User: The target is a DUF4440 domain-containing protein from Bacteroidota.

Target sequence: MKKLFGLSAAVLLLPAAAWAQSKDETEIRRLEELEINTVQRGDTAALLSLWAPQFVVNNPYGQIVTRPQIFGFIRQGQIDYSTVKRIVERVTVVDNLAVAMGREIVTPQRGTEFAGKTETRQYTDVWLKTRAGWRLTARQATITSLK

Starting minibinder: MKMSREDEIKLLELMVKEFEEALKDLIEEIENPDSSEEDIRAALRDAKANAKNVVEMIKMMKKQQ

A model of the two together, with the target as the first chain:
């Protein structure tokens, strides 16, 4: 019987770079879930650990907003998701850059003309790896369906 | 629910700490003989972004919006 820590030949034959990229993809998928849940809670202190200082969003309403501007929206109670689900469909990692793409199913924010409808969004998230870990640096989301 | 003024001040304090850490990171890159010019420029850009964010937060707290 072969012991897993003792010498699975498949694990030992993987090059270190490929194993590191697999860990990075796993981490990005984890961070994508953490990020959307942290936004839903409105936890601005926790978002400082997830969002780069340079973070900008090209939002589905035609605005480019900065990290402090998004904090302003949260401060004023203008981000209010009753439900949100993120489906990560692709993660691509190249060196210290990661791009996550997928869909989000969102019950609308209060104060939009879409209140009471379910939004489906397609999104792209750009993560950069820093000395302190991965940070979300740019995002775009587009509404593709309202029902 | 809106943040209280106290919560806004606490967030600003955290952003100032973030800026301080970016400055420390920049100093570490400058002192590291193995750092490239690109490494130093990246740390500088990060510190500049942090400073801008602190100024923007202060402006919003002073009811500039």
């Amino acid at each position: 019987m072969k012991k897993l820590f003792g010498l699975s030949a498949a694990v030992l034959l993987l090059p270190a770079a490929a194993w590191a990229q697999s860990k990075d993809e796993t981490e990005i998928r984890r961070l994508e879930e953490l990020e959307i849940n942290t936004v839903q809670r409105g936890d601005t202190a926790a978002l400082l650990s997830l969002w780069a200082p340079q973070f900008v969003v090209n939002n589905p309403y035609g605005q480019i907003v900065t990290r402090p501007q998004i904090f302003g929206f949260i401060r004023q109670g203008q981000i209010d998701y009753s439900t949100v689900k993120r489906i990560v469909e692709r993660v691509t990692v190249v060196d210290n850059l990661a791009v996550a793409m997928g869909r989000e199913i969102v019950t609308p924010q209060r104060g939009t003309e879409f209140a009471g409808k379910t939004e489906t969004r397609q999104y792209t998230d750009v993560w950069l790896k820093t000395r302190a870990g991965w940070r979300l640096t740019a995002r775009q989301a587009t509404i593709t369906s309202l029902k | 629910m809106k943040m209280s003024r106290e919560d806004e001040i606490k967030l600003l304090e955290l952003m100032v700490k973030e800026f301080e850490e970016a400055l420390k990171d920049l100093i570490e890159e400058i002192e590291n003989p193995d750092s490239s010019e690109e490494d130093i420029r990246a740390a500088l850009r990060d510190a500049k972004a942090n400073a801008k964010n602190v100024v923007e937060m202060i402006k919003m707290m002073k009811k500039q919006q």

All structures and binding outcomes here are computed predictions, not experimental measurements.

The first variant is Leu11Thr+Asn53Ile. Binder Leu11, in helix 1, rests against target Thr44, Leu48 and Phe71. Binder Asn53, in helix 2, hydrogen-bonds to the backbone of target Pro53 and touches Pro68. Would the complex be more or less stable?

Expert: It is predicted to be less stable, so the starting design remains the parent. The variant cannot be placed reliably on the target, leaving its contacts unknown. Threonine may be too small and polar for that greasy patch, and isoleucine's side chain cannot hydrogen-bond, but neither mutation can be blamed alone.

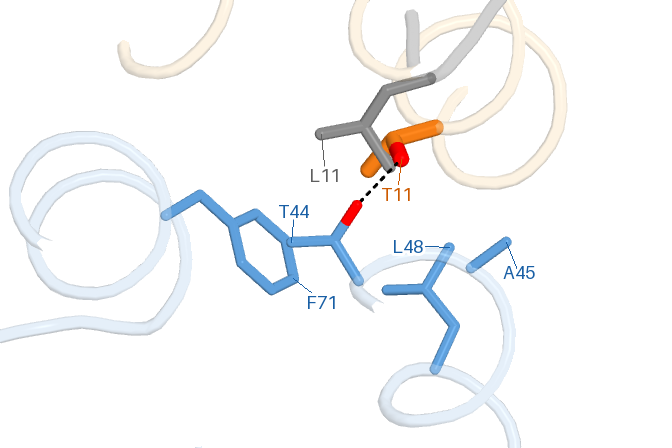
Leu11Thr is shown with the old side chain in gray, the new one in orange, and target Thr44, Ala45, Leu48 and Phe71 in blue. Dashes in these pictures mark polar contacts in a single prediction; the text goes by what most predictions agree on, which may be fewer bonds.

User: Binder Met57, in helix 2, has no consistent contact with the target. Which binds more tightly, Met57Phe or the parent?

Expert: Met57Phe is predicted to bind more tightly and becomes the parent. The new ring lies against target Phe71 and Arg75. A flat aromatic side chain suits both a neighboring ring and the face of an arginine, so it probably buries surface that the flexible methionine leaves open.

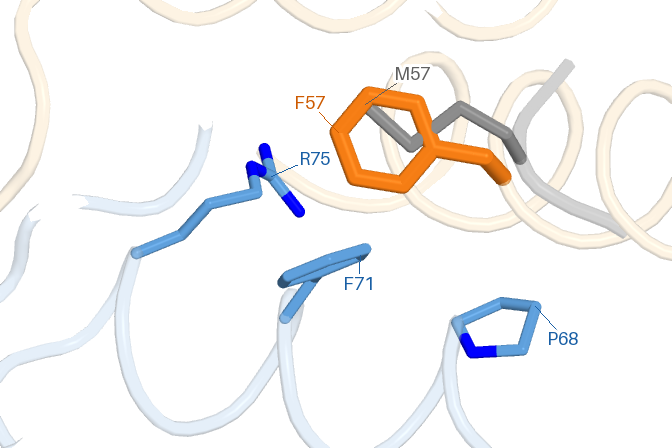
Met57Phe is shown with target Pro68, Phe71 and Arg75.

User: Binder Glu28, in helix 1, grazes target Arg131, while Gln64, in helix 2, leans on target Arg75. Is Glu28Tyr+Gln64Ala likely to gain or lose affinity?

Expert: Likely neither: predicted affinity holds, and the parent stays. Tyr28 also just grazes target Arg131, and Ala64 hardly reaches Arg75. Neither original side chain seems essential.

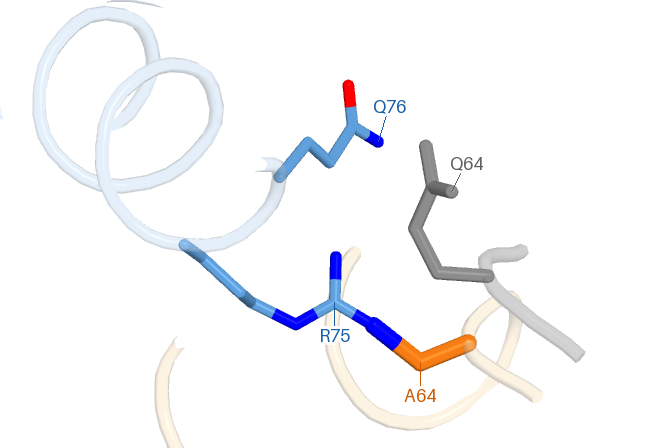
Gln64Ala is shown with target Arg75 and Gln76.

User: Met1Leu+Glu28Ser changes that same glutamate and the binder's first loop residue, which makes a backbone hydrogen bond with target Asp80. Would the complex be more or less stable?

Expert: It is modelled as about equally stable, so neither mutation is kept. Leu1 brushes target Ile74 and Gly77, and Ser28 has no lasting contact. Both positions appear peripheral.

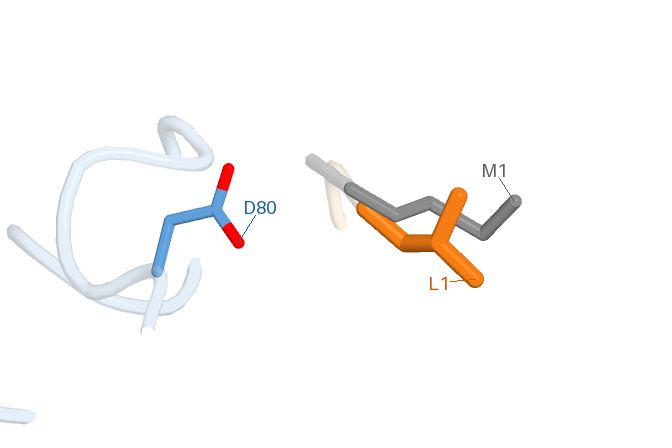
Met1Leu is shown with target Asp80.

User: Binder Glu29, in helix 1, forms a salt bridge with target Arg131, and Ala49, in helix 2, touches target Gln54. Does Glu29Asp+Ala49Tyr or the parent bind more tightly?

Expert: The variant does in the predictions, and both mutations carry forward. Asp29 keeps the salt bridge, while Tyr49 covers target Pro53 as well as Gln54. Binder Asp46 loses a hydrogen bond to target Gln54. Broader packing at position 49 plausibly outweighs that loss, although the two mutations are not assessed separately.

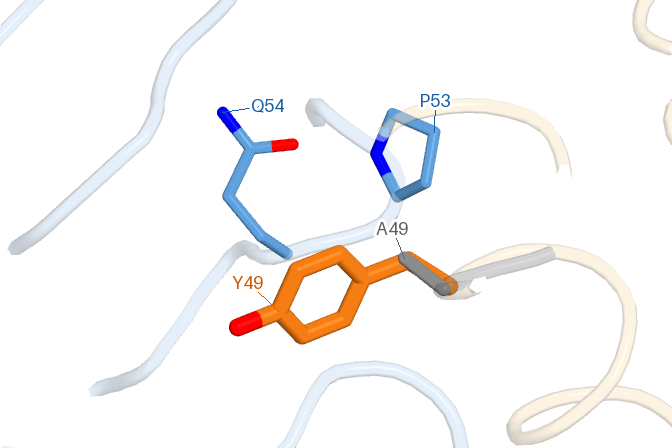
Ala49Tyr is shown with target Pro53 and Gln54.

User: Binder Glu56, in helix 2, hydrogen-bonds to target Thr66 and Gln69 and sits against Pro68. Is Glu56Pro likely to gain or lose affinity?

Expert: Affinity is expected to hold, and the parent keeps Glu56. Proline gives up those hydrogen bonds and only skims target Pro68. Elsewhere, binder Met15 reaches target Phe71, and binder Asn53 hydrogen-bonds to target Arg67. These gains may compensate, or the glutamate's bonds may be worth little.

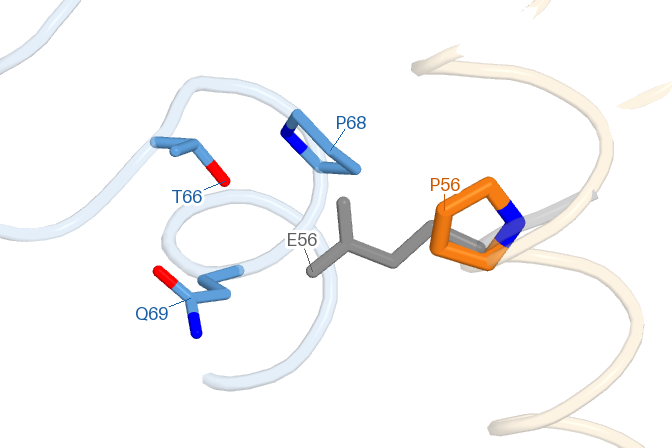
Glu56Pro is shown with target Thr66, Pro68 and Gln69.

User: Binder Gln64 rests on target Arg75. Would Gln64Glu make the complex more or less stable?

Expert: Computed stability is about the same, so the parent is unchanged. Glu64 forms a salt bridge with target Arg75 and both touches and hydrogen-bonds to Gln76. Near the end of the chain, the cost of ordering a charged side chain and stripping its water may cancel the benefit.

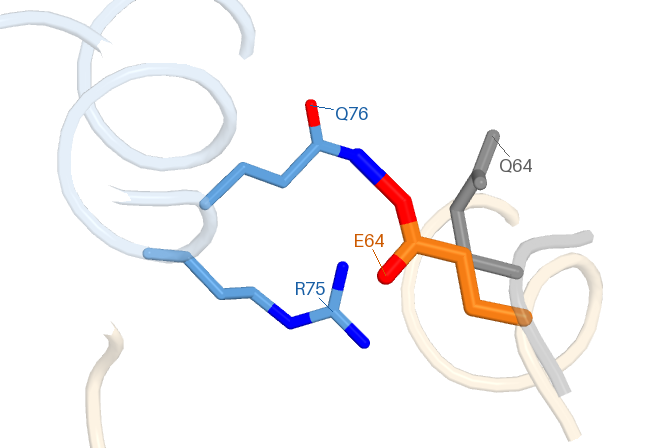
Gln64Glu is shown with target Arg75 and Gln76.

User: In this parent, binder Met1 lightly brushes target Ile74, Gly77 and Asp80. Which binds more tightly, Met1Gln or the parent?

Expert: Neither; the predictions look equivalent, and Met1 stays. Glutamine makes the same faint contacts. With leucine also tolerated, the side chain here probably matters little.

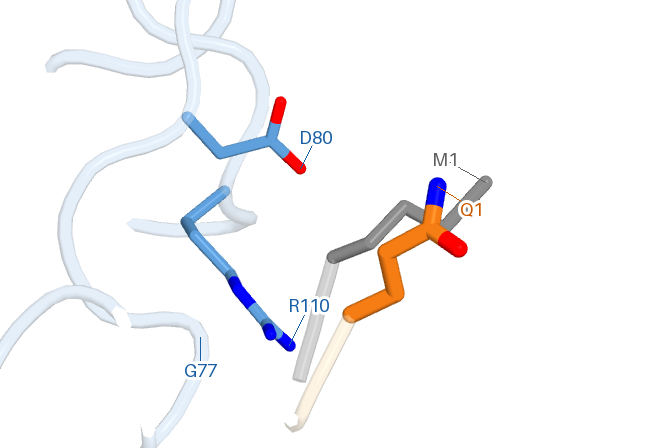
Met1Gln is shown with target Gly77, Asp80 and Arg110.

User: Binder Phe57 lies against target Phe71 and Arg75. Is Phe57Glu likely to gain or lose affinity?

Expert: It is predicted to lose a great deal and is dropped. Glu57 forms a salt bridge with target Arg75 but no longer touches Phe71. Binder Lys2 also loses target Gln76, and binder Met60 loses target Gly72. A charge pair apparently cannot replace aromatic packing, perhaps because a carboxylate is poorly solvated beside this hydrophobic surface.

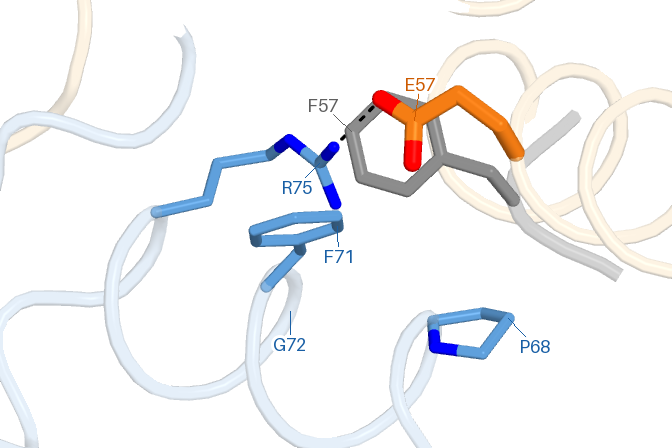
Phe57Glu is shown with target Pro68, Phe71, Gly72 and Arg75.

User: Glu56Arg replaces the binder glutamate that hydrogen-bonds to target Thr66 and Gln69 and touches Pro68. Would the complex be more or less stable?

Expert: It is predicted to be far less stable, so Glu56 stays. Arginine still touches target Pro68 but lacks the hydrogen bonds. Binder Met3 gains contact with target Thr44, and binder Asp25 pairs with target Arg131, without rescuing it. Since proline loses the same bonds harmlessly, the likelier problem is arginine's bulk or its positive charge beside a target helix bearing Arg67 and Arg75.

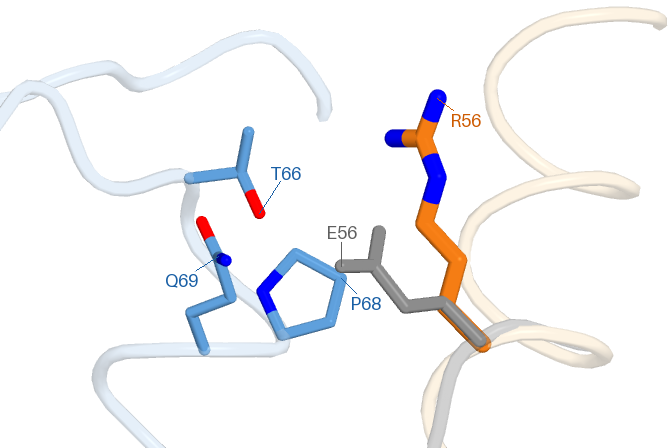
Glu56Arg is shown with target Thr66, Pro68 and Gln69.

User: Binder Leu14, in helix 1, contacts target Ala45 and Leu48. Binder Met60, in helix 2, contacts target Pro68, Gln69 and Gly72. Does Leu14Pro+Met60Phe or the parent bind more tightly?

Expert: The parent does, by a wide predicted margin, and is retained. Pro14 touches only target Leu48, while Phe60 lies over Gly72, Phe73 and Gln76. Binder Leu11 and Met15 gain contacts, but binder Lys2 leaves target Gln76, and target Arg75 loses its backbone hydrogen bond with Met3 and its packing with Glu8. Proline may distort helix 1, or the bulky ring may shift the binder; either could be responsible.

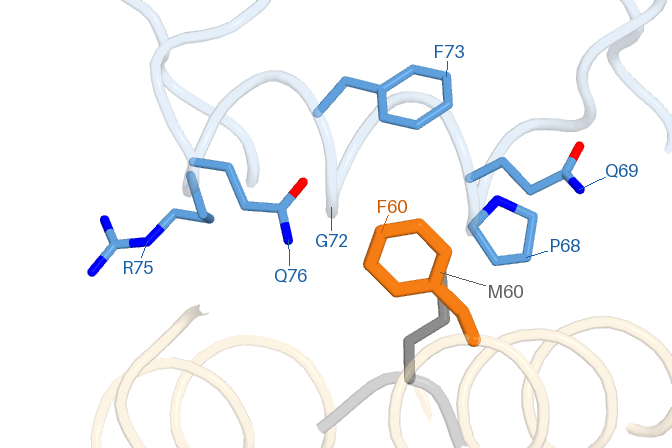
Met60Phe is shown with target Pro68, Gln69, Gly72, Phe73 and Gln76.

User: Binder Glu18, in helix 1, forms a salt bridge with target Arg67. Is Glu18Trp likely to gain or lose affinity?

Expert: A large loss is predicted, so Glu18 stays. Tryptophan settles against target Leu48 and Ser49, and the salt bridge disappears. That charge pair probably matters more than the added packing, though the large ring may also fit poorly.

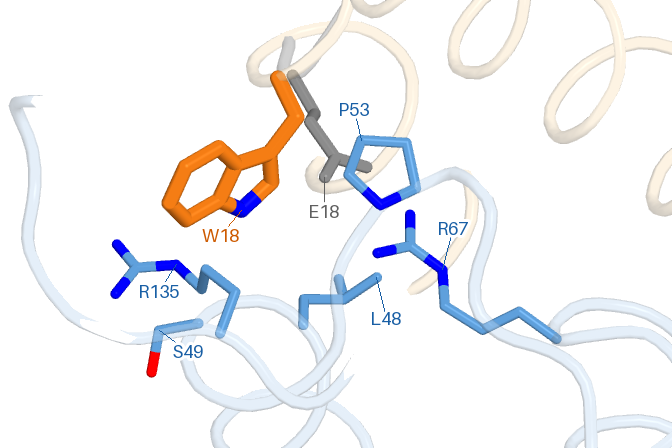
Glu18Trp is shown with target Leu48, Ser49 and Arg67.

User: Binder Tyr49 covers target Pro53 and Gln54. Would Tyr49Ile leave the complex more or less stable?

Expert: It is computed to be about equally stable, and the parent keeps tyrosine. Isoleucine covers the same residues, and binder Met3 gains contact with target Thr44. This suggests that nonpolar bulk is enough here, without a ring or hydroxyl.

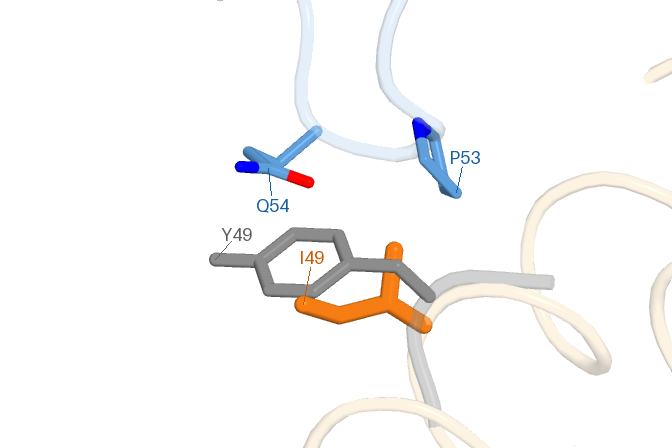
Tyr49Ile is shown with target Pro53 and Gln54.

User: In binder helix 2, Asn50 touches target Pro53, and Met60 touches target Pro68, Gln69 and Gly72. Which binds more tightly, Asn50Pro+Met60Ile or the parent?

Expert: The variant is predicted to, and it becomes the parent. Pro50 meets target Pro53, and Ile60 keeps Pro68 and Gln69. Binder Glu18 now touches target Pro53, Met61 reaches target Arg75, and Gln64 hydrogen-bonds to the backbone of target Gly72, while Asp29 loses its salt bridge with target Arg131. The compact nonpolar side chains may seat the helix better despite proline's usual cost, but the credit belongs to the pair.

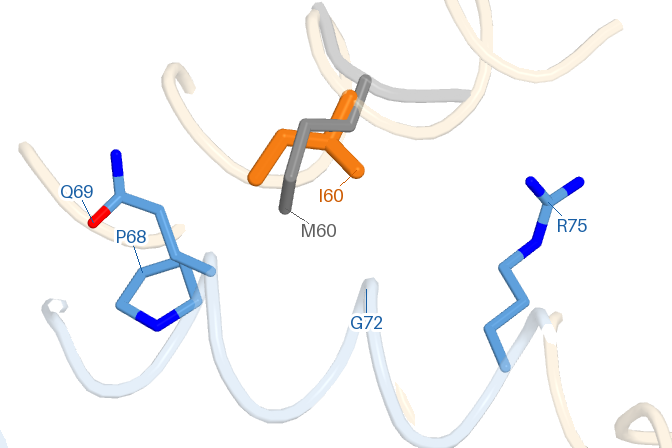
Met60Ile is shown with target Pro68, Gln69, Gly72 and Arg75.

User: Binder Glu8, in helix 1, lies against target Arg75 and forms a salt bridge with it. Is Glu8Ser likely to gain or lose affinity?

Expert: It is expected to gain affinity and carries forward. Serine still touches target Arg75 and hydrogen-bonds to it. Binder Phe57 regains contact with that arginine, while binder Gln64 stops packing against it and Glu18 leaves target Pro53. A smaller polar partner may give the arginine room to settle against the aromatic ring.

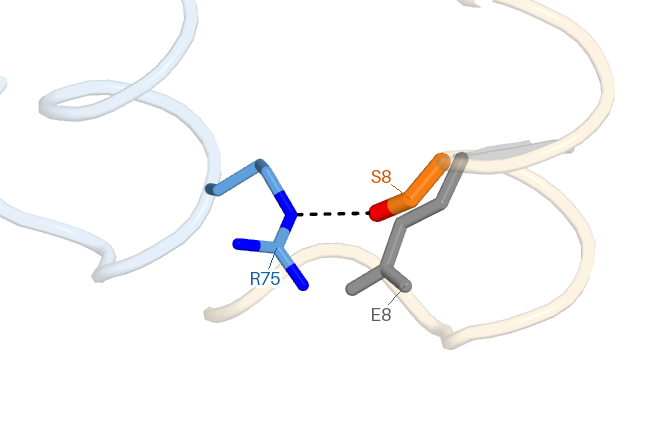
Glu8Ser is shown with target Arg75.

User: Binder Asp25, in helix 1, forms a salt bridge with target Arg131. Would Asp25Glu make the complex more or less stable?

Expert: Predicted stability hardly changes, so Asp25 stays. Glutamate makes the same salt bridge, and the flexible arginine, sitting in a target loop, probably accommodates either length.

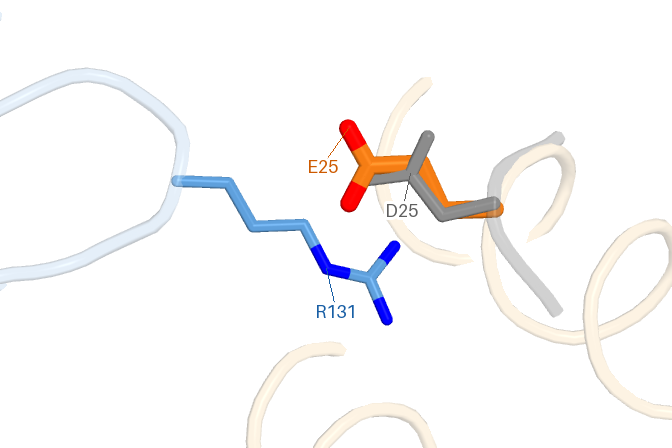
Asp25Glu is shown with target Arg131.

User: Binder Met3, in the opening loop, touches target Thr44, Ile74 and Arg75, and its backbone hydrogen-bonds to that of Arg75. Binder Phe57 meets target Phe71 and Arg75. Does Met3Gln+Phe57Trp or the parent bind more tightly?

Expert: The parent is modelled as tighter and stays. Gln3 has no stable contact, and Trp57 touches target Phe71 and Gly72 but not Arg75. That arginine gains packing from binder Gln64 but loses it from Ser8 and Met61, and binder Met15 leaves target Phe71. A released loop, an oversized ring or both could explain the loss.

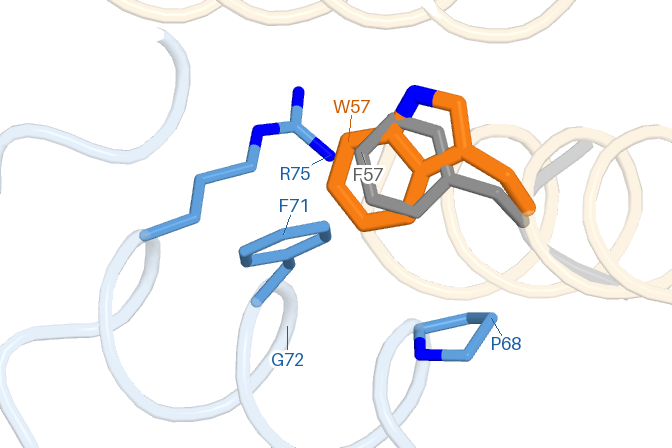
Phe57Trp is shown with target Pro68, Phe71, Gly72 and Arg75.

User: Binder Asn53 hydrogen-bonds to the backbone of target Pro53 and touches Pro68, while binder Lys59, also in helix 2, has no regular partner on the target. Is Asn53Ser+Lys59Glu likely to gain or lose affinity?

Expert: Likely neither, by the predictions, so the parent stands. Ser53 hydrogen-bonds to target Arg67 instead, and Glu59 stays out of the interface. One polar contact may be substituting for another.

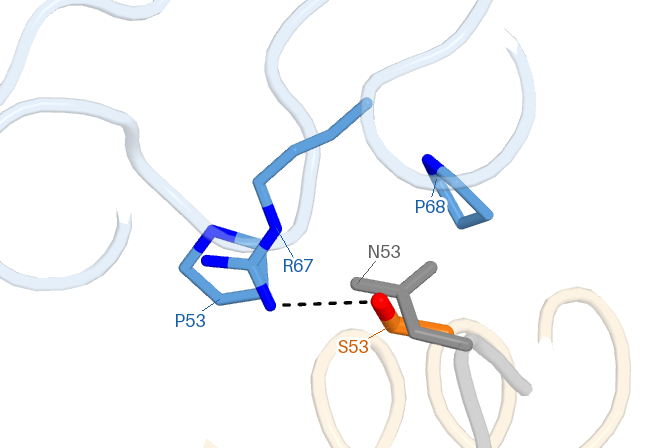
Asn53Ser is shown with target Pro53, Arg67 and Pro68.

User: Which design is best overall, and what does this target want from a binder?

Expert: The best carries Glu8Ser+Glu29Asp+Ala49Tyr+Asn50Pro+Met57Phe+Met60Ile. It is predicted to bind far better than the starting design, with a confidently modelled interface.

Final sequence: MKMSREDSIKLLELMVKEFEEALKDLIEDIENPDSSEEDIRAALRDAKYPAKNVVEFIKIMKKQQ

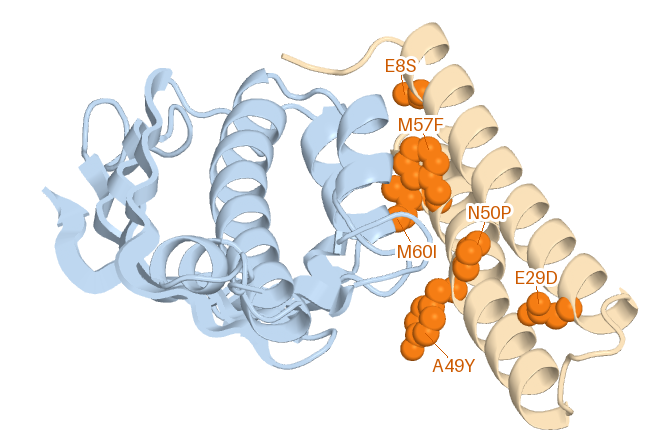
The final complex is shown with the target in pale blue, the binder in pale orange, and side chains that differ from the start as orange spheres.

The predictions favor a binder that packs closely around target Phe71 and Arg75. The clearest evidence, from single mutations, supports phenylalanine at binder position 57, a small hydrogen-bonding serine at 8, and glutamate at 18 to pair with target Arg67. Binder Met3, Leu11, Leu14 and Met15 extend the nonpolar contact over target Thr44, Ala45, Leu48 and Ile74, though none is mutated alone.

Paired mutations suggest a sizable packing residue at binder position 49, where tyrosine and isoleucine look equivalent, with proline at 50 against target Pro53 and isoleucine at 60 against target Pro68 and Gln69. A small polar side chain seems to suit binder position 53. Positions 1, 28, 59 and 64 tolerate the changes tried, and 25 accepts either acidic residue.

The predictions disfavor glutamate at binder position 57, arginine at 56 and tryptophan at 18. They also disfavor Leu11Thr+Asn53Ile, Leu14Pro+Met60Phe and Met3Gln+Phe57Trp as pairs. Around target Arg75, they favor snug packing and a small polar partner over added salt bridges.